User: The target is S-adenosyl-L-methionine hydrolase from unclassified Caudoviricetes.

Target sequence: MQRHLIYCGLDSQAMDNDQADQLVRDLAIKHFPNGHTIHEATGRWAGAFGACDELTLIVEVWEVNGFNKPTIGRFALDYKDQAQQEAVVILTVPCESVVI

Starting nanobody, numbered sequentially: QVQLQESGGGSVQAGGSLTLSCAASGYTRSIREMGWFRQAPGKENEGVAAINVRKGTPTYADSVKGRFTISRDNAKDTVYLRMNSLKPEDTAIYYCASINAKTVPMPPHMYWGQGTQVTVSS

Structure prediction before any mutation:
């Protein structure tokens, strides 16, 4: 089983944070209608005056043996293009799960 | 790689004005923030002003708020620092800097210009 985390930073030249937030949520429904989880987060790095923050949505999708990798790639490219992002990070983690 | 070229430094009397500019070239699409630092003789580097390239949001050091304005020309990858009501304590070498990151959570990289001297006489 694989767990995919797609890091969607919301700062954009094309739209404001509220618009980027809605775009991520709409694209997640379009590409992952069978289910996904969205984590609200803050990305942080060193800026000129200490920490610089970027609101971030992390879209989490689970799959077995990379079956949905093309769909994950299409989501990431779709967001990257519409929100004019330079890059989108996809983290893929092998995992085991137990349902109780 | 990003290259930064400052211009607009010089000498002015107290109360005067100067505008610094910094032109970025190279892989400018990864720039998240551009700004200005300064180093006065015998002092540490300090941040002066910065602008978030994607959102256009400026940030200022307390010592320059209301006197300095940072702005960006999106078409030219150039930032400007308009400095009004200059004081002798504003005398320093002013450095342009860019903070580059492709996306969260990737680590940033910082690029620096060569600096331009600003001298404010009493």
């Amino acid at each position: 089983m694989q767990r995919h985390l797609i890091y969607c930073g919301l700062d954009s030249q094309a739209m404001d944070n509220d618009q980027a937030d809605q775009l991520v949520r709409d694209l997640a429904i379009k590409h992952f209608p069978n289910g996904h989880t969205i984590h609200e987060a803050t990305g942080r790095w060193a800026g000129a005056f200490g920490a610089c923050d970027e609101l971030t949505l992390i879209v989490e999708v689970w799959e077995v043996n990379g079956f949905n990798k093309p769909t994950i790639g299409r989501f990431a490219l779709d967001y990257k293009d519409q929100a004019q992002q330079e890059a989108v990070v996809i983290l893929t983690v092998p995992c085991e799960s137990v349902v109780i | 790689q990003v290259q930064l070229q400052e211009s607009g430094g010089g000498s002015v009397q107290a109360g005067g004005s100067l505008t610094l500019s910094c032109a970025a070239s190279g892989y400018t699409r990864s720039i998240r923030e551009m700004g200005w630092f300064r180093q006065a003789p015998g002092k540490e580097n300090e941040g002066v002003a910065a602008i978030n390239v994607r959102k256009g949001t400026p940030t200022y050091a307390d010592s320059v708020k209301g006197r300095f304005t940072i702005s960006r020309d999106n078409a030219k990858d150039t930032v400007y620092l308009r400095m009004n009501s200059l004081k002798p304590e504003d005398t320093a070498i002013y450095y342009c800097a860019s903070i580059n990151a492709k996306t969260v959570p990737m680590p940033p990289h910082m690029y620096w210009g060569q600096g331009t001297q600003v001298t404010v006489s009493s």

Model: Every structure here, and every gain, loss or lack of effect, is computed rather than measured.

User: What does Y27H+R29L+M110W do to the nanobody?

Model: Predicted affinity rises, and this mutant becomes the reference, the design that further changes build on and are compared with. The starting nanobody cannot be placed reliably on the target. Now W110 in CDR3 rests against target G47, while in CDR1, L29 grazes target Q13 and E86 and H27 finds no lasting partner. A flat ring may suit the exposed backbone at a glycine, but no change is tested alone.

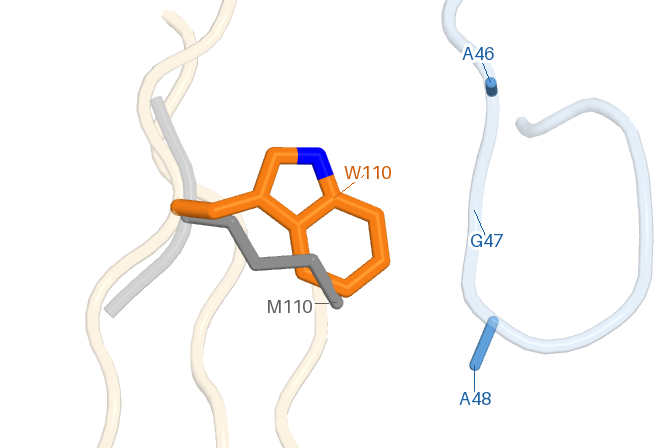
M110W, with the old side chain in gray, the new one in orange, and target A46, G47 and A48 in blue. Dashes in these pictures mark polar contacts in a single prediction; the text goes by what most predictions agree on, which may be fewer bonds.

User: What about P108A?

Model: It is predicted to be helpful and is kept. Alanine sits against target W45, as the CDR3 proline does, while binder R54 loses its hydrogen bond to the backbone of target D11. The contacts do not explain the gain.

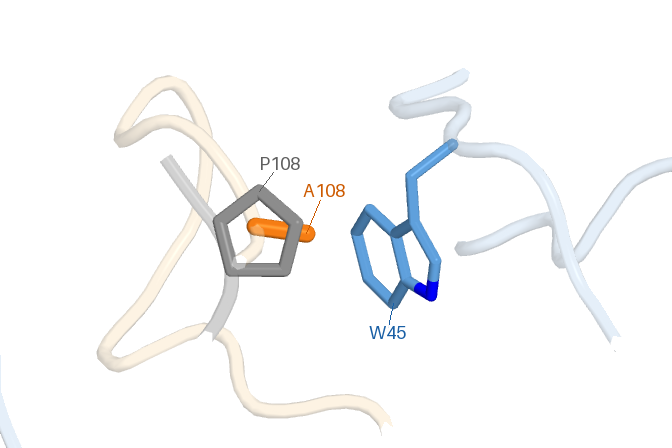
P108A beside target W45.

User: How does R54S+T57I+T103F fare?

Model: Predicted affinity is much lower, so the reference stays. In CDR2, R54 has a salt bridge to target E54, whereas serine just lies against target D11 and S12; position 57 stays uninvolved. In CDR3, F103 touches target A87 and V89 but lacks threonine's hydrogen bond to the A87 backbone, and binder P105 and M106 leave V89. Any of these losses could contribute.

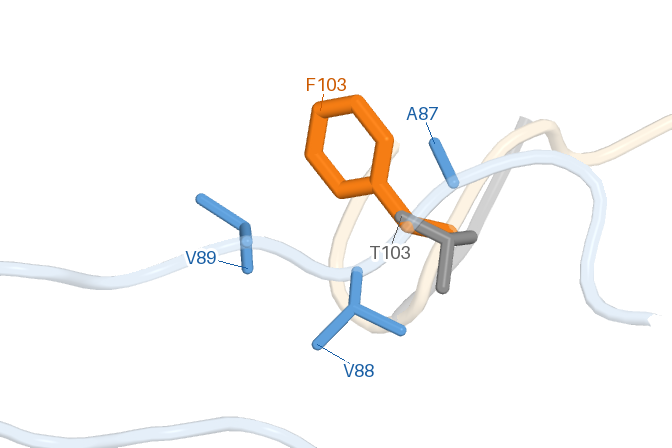
T103F with target A87, V88 and V89.

User: And R32Q+A50R+T59K?

Model: This is computed to be strongly unfavorable and is dropped. In the reference, binder R32 lies on target W45 and pairs with target E54, while binder A50 and T59 meet target F49. The mutant has no reliable binding arrangement. Removing the salt bridge or crowding the phenylalanine with long charged side chains could be responsible.

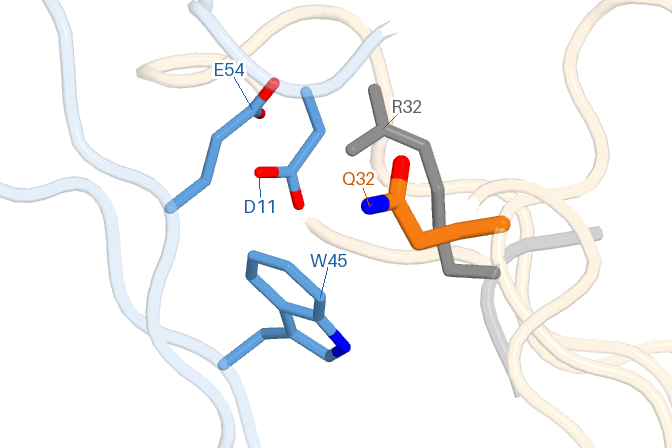
R32Q with target D11, W45 and E54.

User: What does T103V do alone?

Model: Predicted affinity falls, so threonine stays. Valine is about the same size and touches target A87 and V89, but the hydrogen bond to the A87 backbone disappears, as does binder K102's contact there. This suggests that the hydroxyl is worth more than extra nonpolar contact.

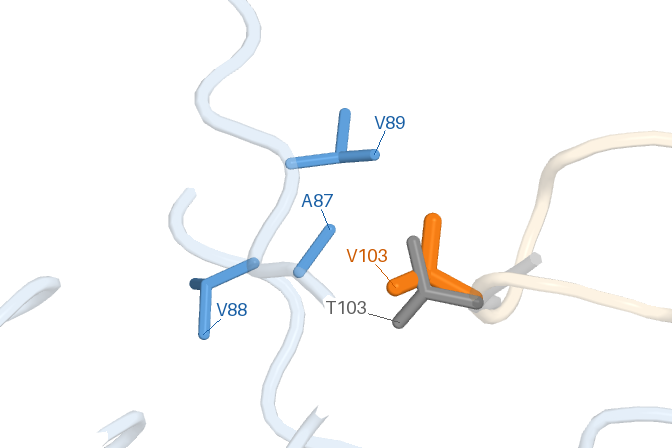
T103V beside target A87, V88 and V89.

User: What happens with L29S+W110L?

Model: The pair is predicted to be harmless, with no clear gain, and is not adopted. Binder S29 hydrogen-bonds to target E86, which leucine only brushes, and binder K55 gains a hydrogen bond to target N17. However, L110 gives up tryptophan's contact with target G47. The effects may cancel, or each may be small.

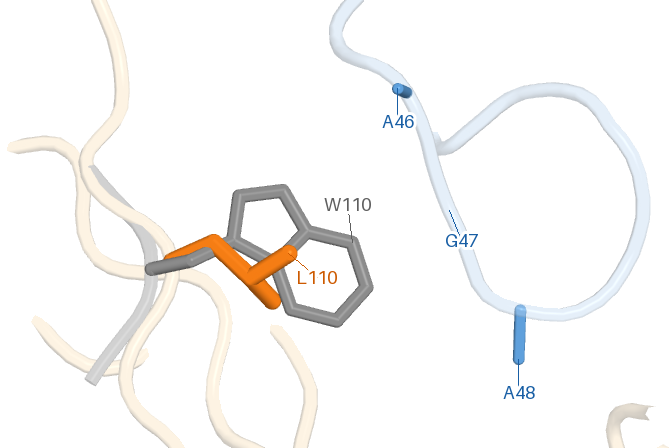
W110L with target A46, G47 and A48.

User: How about L29P+V104T+M106I?

Model: Predicted affinity is lower, and the reference stands. Binder position 29 still skims target E86, and 106 still meets target V89. Position 104 shifts from target E54 and T56 to G43 and W45, while binder K102 and T103 lose hold of target A87. A displaced CDR3 is a plausible cause, though no single change can be blamed.

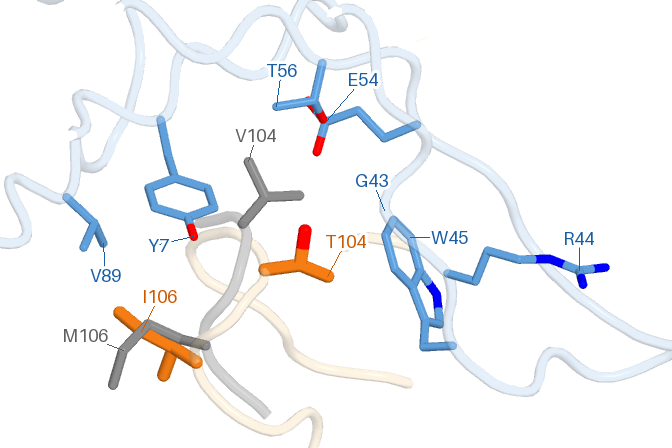
V104T+M106I with target residues including G43, W45, E54, T56 and V89.

User: And A101K?

Model: It is computed to be favorable and joins the reference. Both side chains contact target W45 from CDR3, and binder K55 loses a salt bridge to target D11. Lysine may cover the ring better or complement this acidic site, but the contacts leave the reason open.

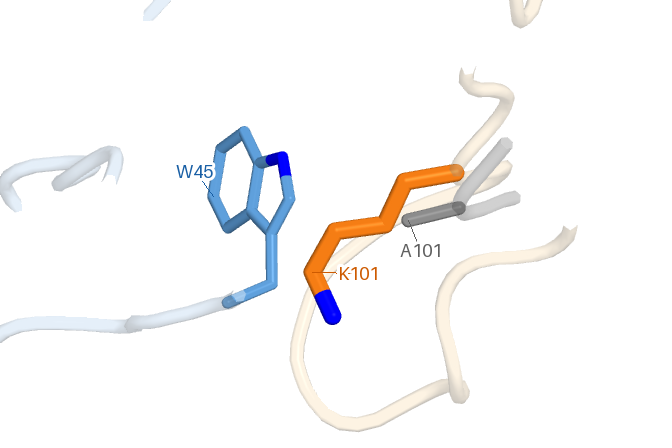
A101K next to target W45.

User: What does P105L do?

Model: Predicted affinity falls, so proline remains. Leucine keeps the contacts with target Y7 and V89 and also reaches L91. Binder H27 and L29 gain contacts too, but binder S30 and T103 lose their hydrogen bonds to target E86 and A87, and binder M106 leaves V89. Proline's rigidity may keep CDR3 aligned.

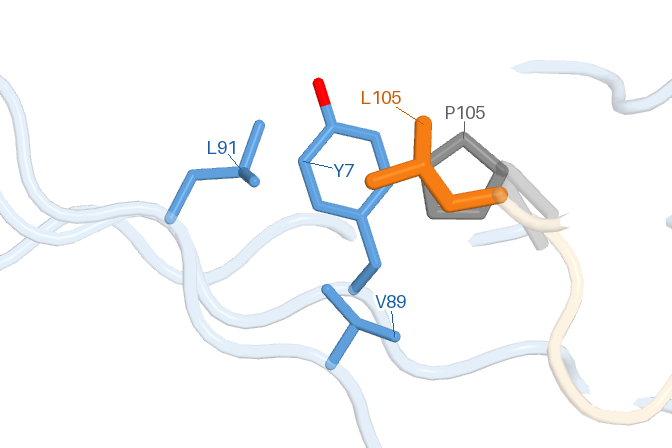
P105L with target Y7, V89 and L91.

User: What is the effect of S30A+R32P?

Model: The pair is predicted to be harmful and is discarded. Binder position 30 still touches target E86 but loses its backbone hydrogen bond, although binder H27 forms a bond to that glutamate. P32 stays on target W45 without arginine's salt bridge to target E54. Lost charge pairing or a reshaped CDR1 could account for the result.

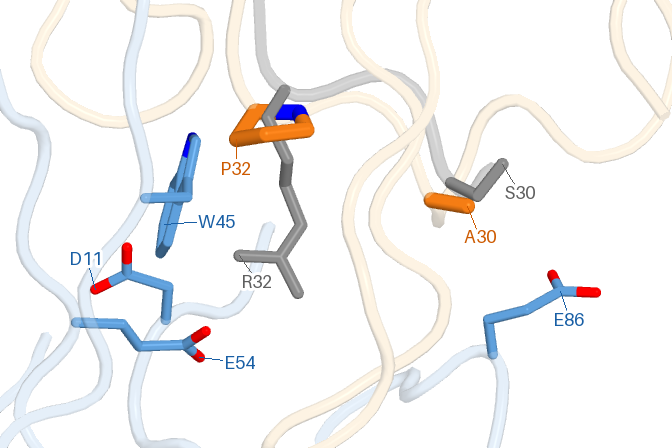
S30A+R32P with target D11, W45, E54 and E86.

User: How does E33L compare?

Model: Its predicted affinity is lower, so glutamate is retained. E33 in CDR1 hydrogen-bonds to the backbone of target A48, whereas leucine only grazes target A48 and C52. Binder R32 also comes off target W45, suggesting that the bond helps position its neighbor.

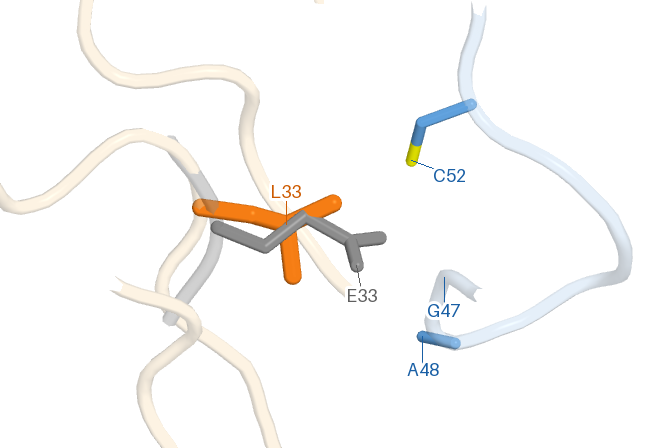
E33L near target G47, A48 and C52.

User: And I99V+K102S?

Model: This mutant is computed to be unfavorable and is set aside. In CDR3, I99 rests on target G47 and A48, and K102 on target E86. Both shorter replacements make only glancing contacts, so reach probably matters at one or both positions.

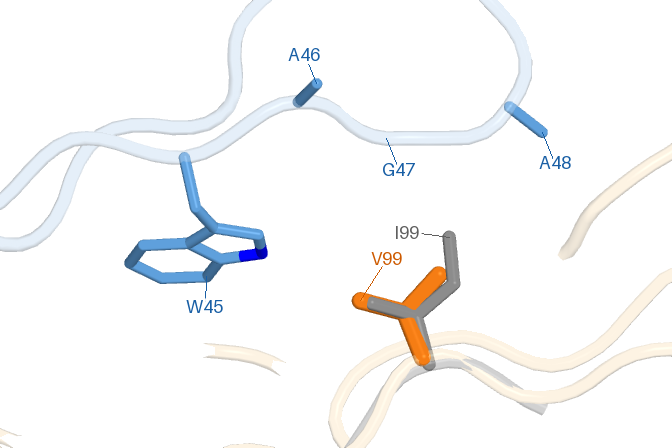
I99V with target W45, A46, G47 and A48.

User: What about R32W?

Model: Predicted affinity falls, and arginine stays. Tryptophan preserves the contact with target W45 but cannot form the salt bridge to target E54, and binder V104 loses target T56. Arginine seems to suit this spot because it offers both a flat surface and a positive charge.

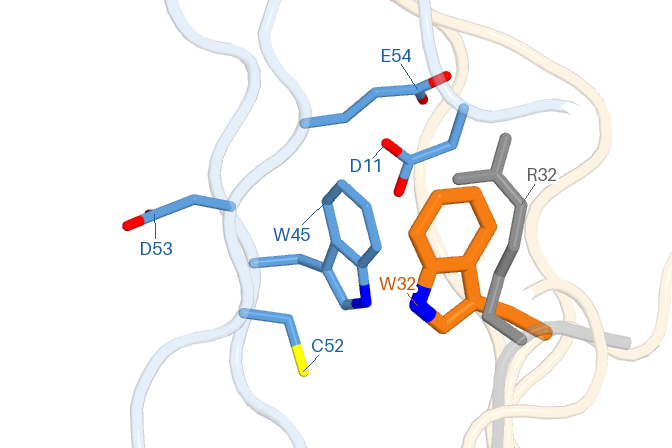
R32W with target D11, W45, C52, D53 and E54.

User: What comes of S30W+I99M+A108L?

Model: Predicted affinity falls sharply, leaving the reference unchanged. There, binder S30 bonds through its backbone to target E86, I99 meets target G47 and A48, and A108 meets target W45. The mutant cannot be positioned with confidence, so crowding at 30 or 108 is only a guess.

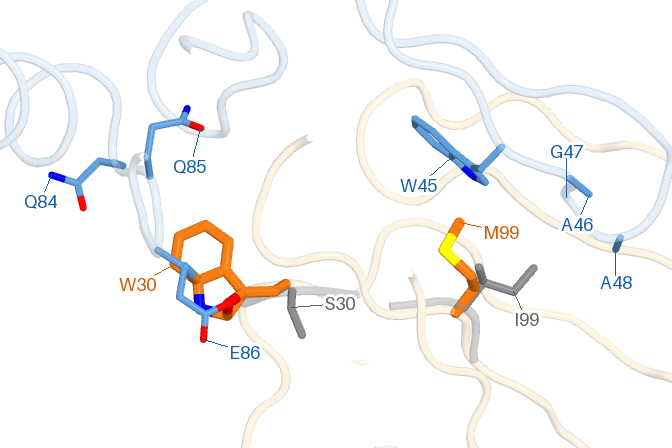
S30W+I99M with target W45 through A48 and Q84 through E86.

User: How does V104W do?

Model: It is predicted to be very harmful and is rejected. Valine fits against target Y7 and T56, while tryptophan keeps Y7 but trades T56 for G43. The large ring probably fits poorly against these target strands.

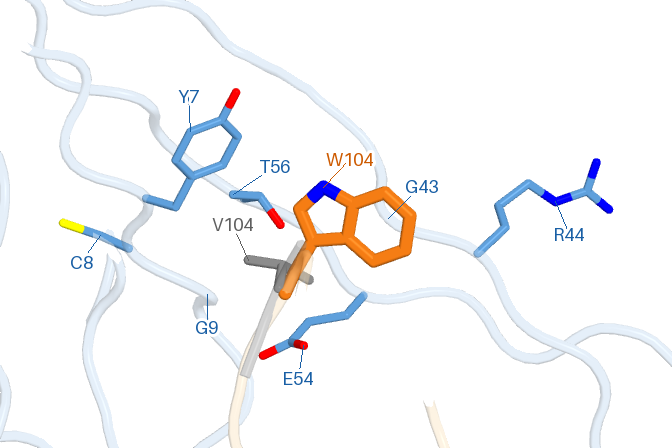
V104W with target residues including Y7, G43 and T56.

User: And N52R+R54A?

Model: Predicted affinity is higher, and both CDR2 changes are kept. Binder N52 has no consistent partner, but R52 forms a salt bridge with target D11, lies against target W45 and C52, and hydrogen-bonds to the backbone of target D53. Binder A54 touches target D11 and S12, giving up arginine's bond to the D11 backbone. In CDR1, H27 and T28 gain hydrogen bonds to target E86 and Q13, while S30 loses its own. Arginine appears better placed at 52, though neither change is isolated.

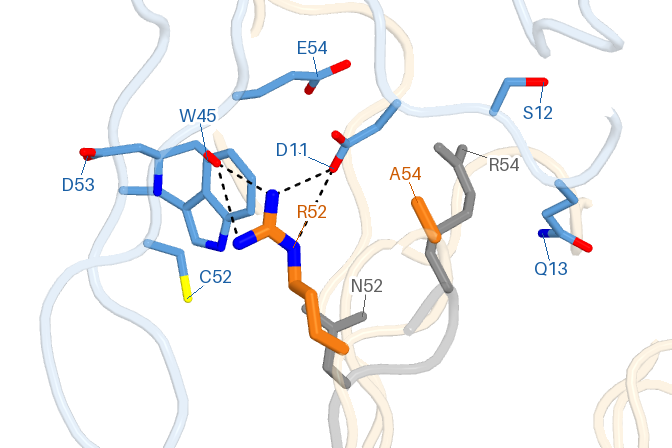
N52R+R54A with target residues including D11, S12, W45, C52 and D53.

User: Which design is best overall?

Model: The one carrying Y27H+R29L+N52R+R54A+A101K+P108A+M110W. Its predicted affinity is far higher than the starting nanobody's, and its interface is modelled with confidence.

Final sequence: QVQLQESGGGSVQAGGSLTLSCAASGHTLSIREMGWFRQAPGKENEGVAAIRVAKGTPTYADSVKGRFTISRDNAKDTVYLRMNSLKPEDTAIYYCASINKKTVPMPAHWYWGQGTQVTVSS

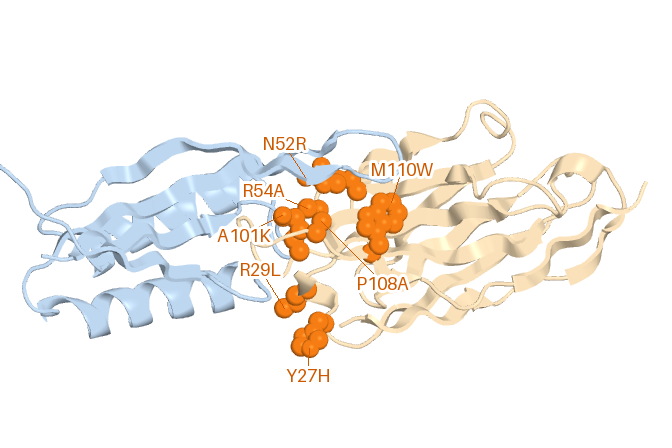
The final complex, with the target in pale blue, the binder in pale orange and the changed side chains as orange spheres.

User: What does this target want from a binder?

Model: The predictions favor long, positively charged side chains around target W45: binder R32 and R52, which also pair with target E54 and D11, and K101. Alanine is preferred to proline at binder 108 nearby.

They also favor polar groups that engage the target's backbone, namely binder E33 at A48 and T103 at A87. Compact V104 and rigid P105 suit the target strands carrying Y7, T56 and V89. Binder I99 and W110 cover target G47 and A48, and binder A50 and T59 meet target F49, though evidence for these comes only from combined changes, and W110L is tolerated alongside L29S.

The predictions disfavor removing the charge at binder 32, making 33 or 103 nonpolar, putting a bulky ring at 104, or trading proline for leucine at 105, even when the replacement touches more of the target.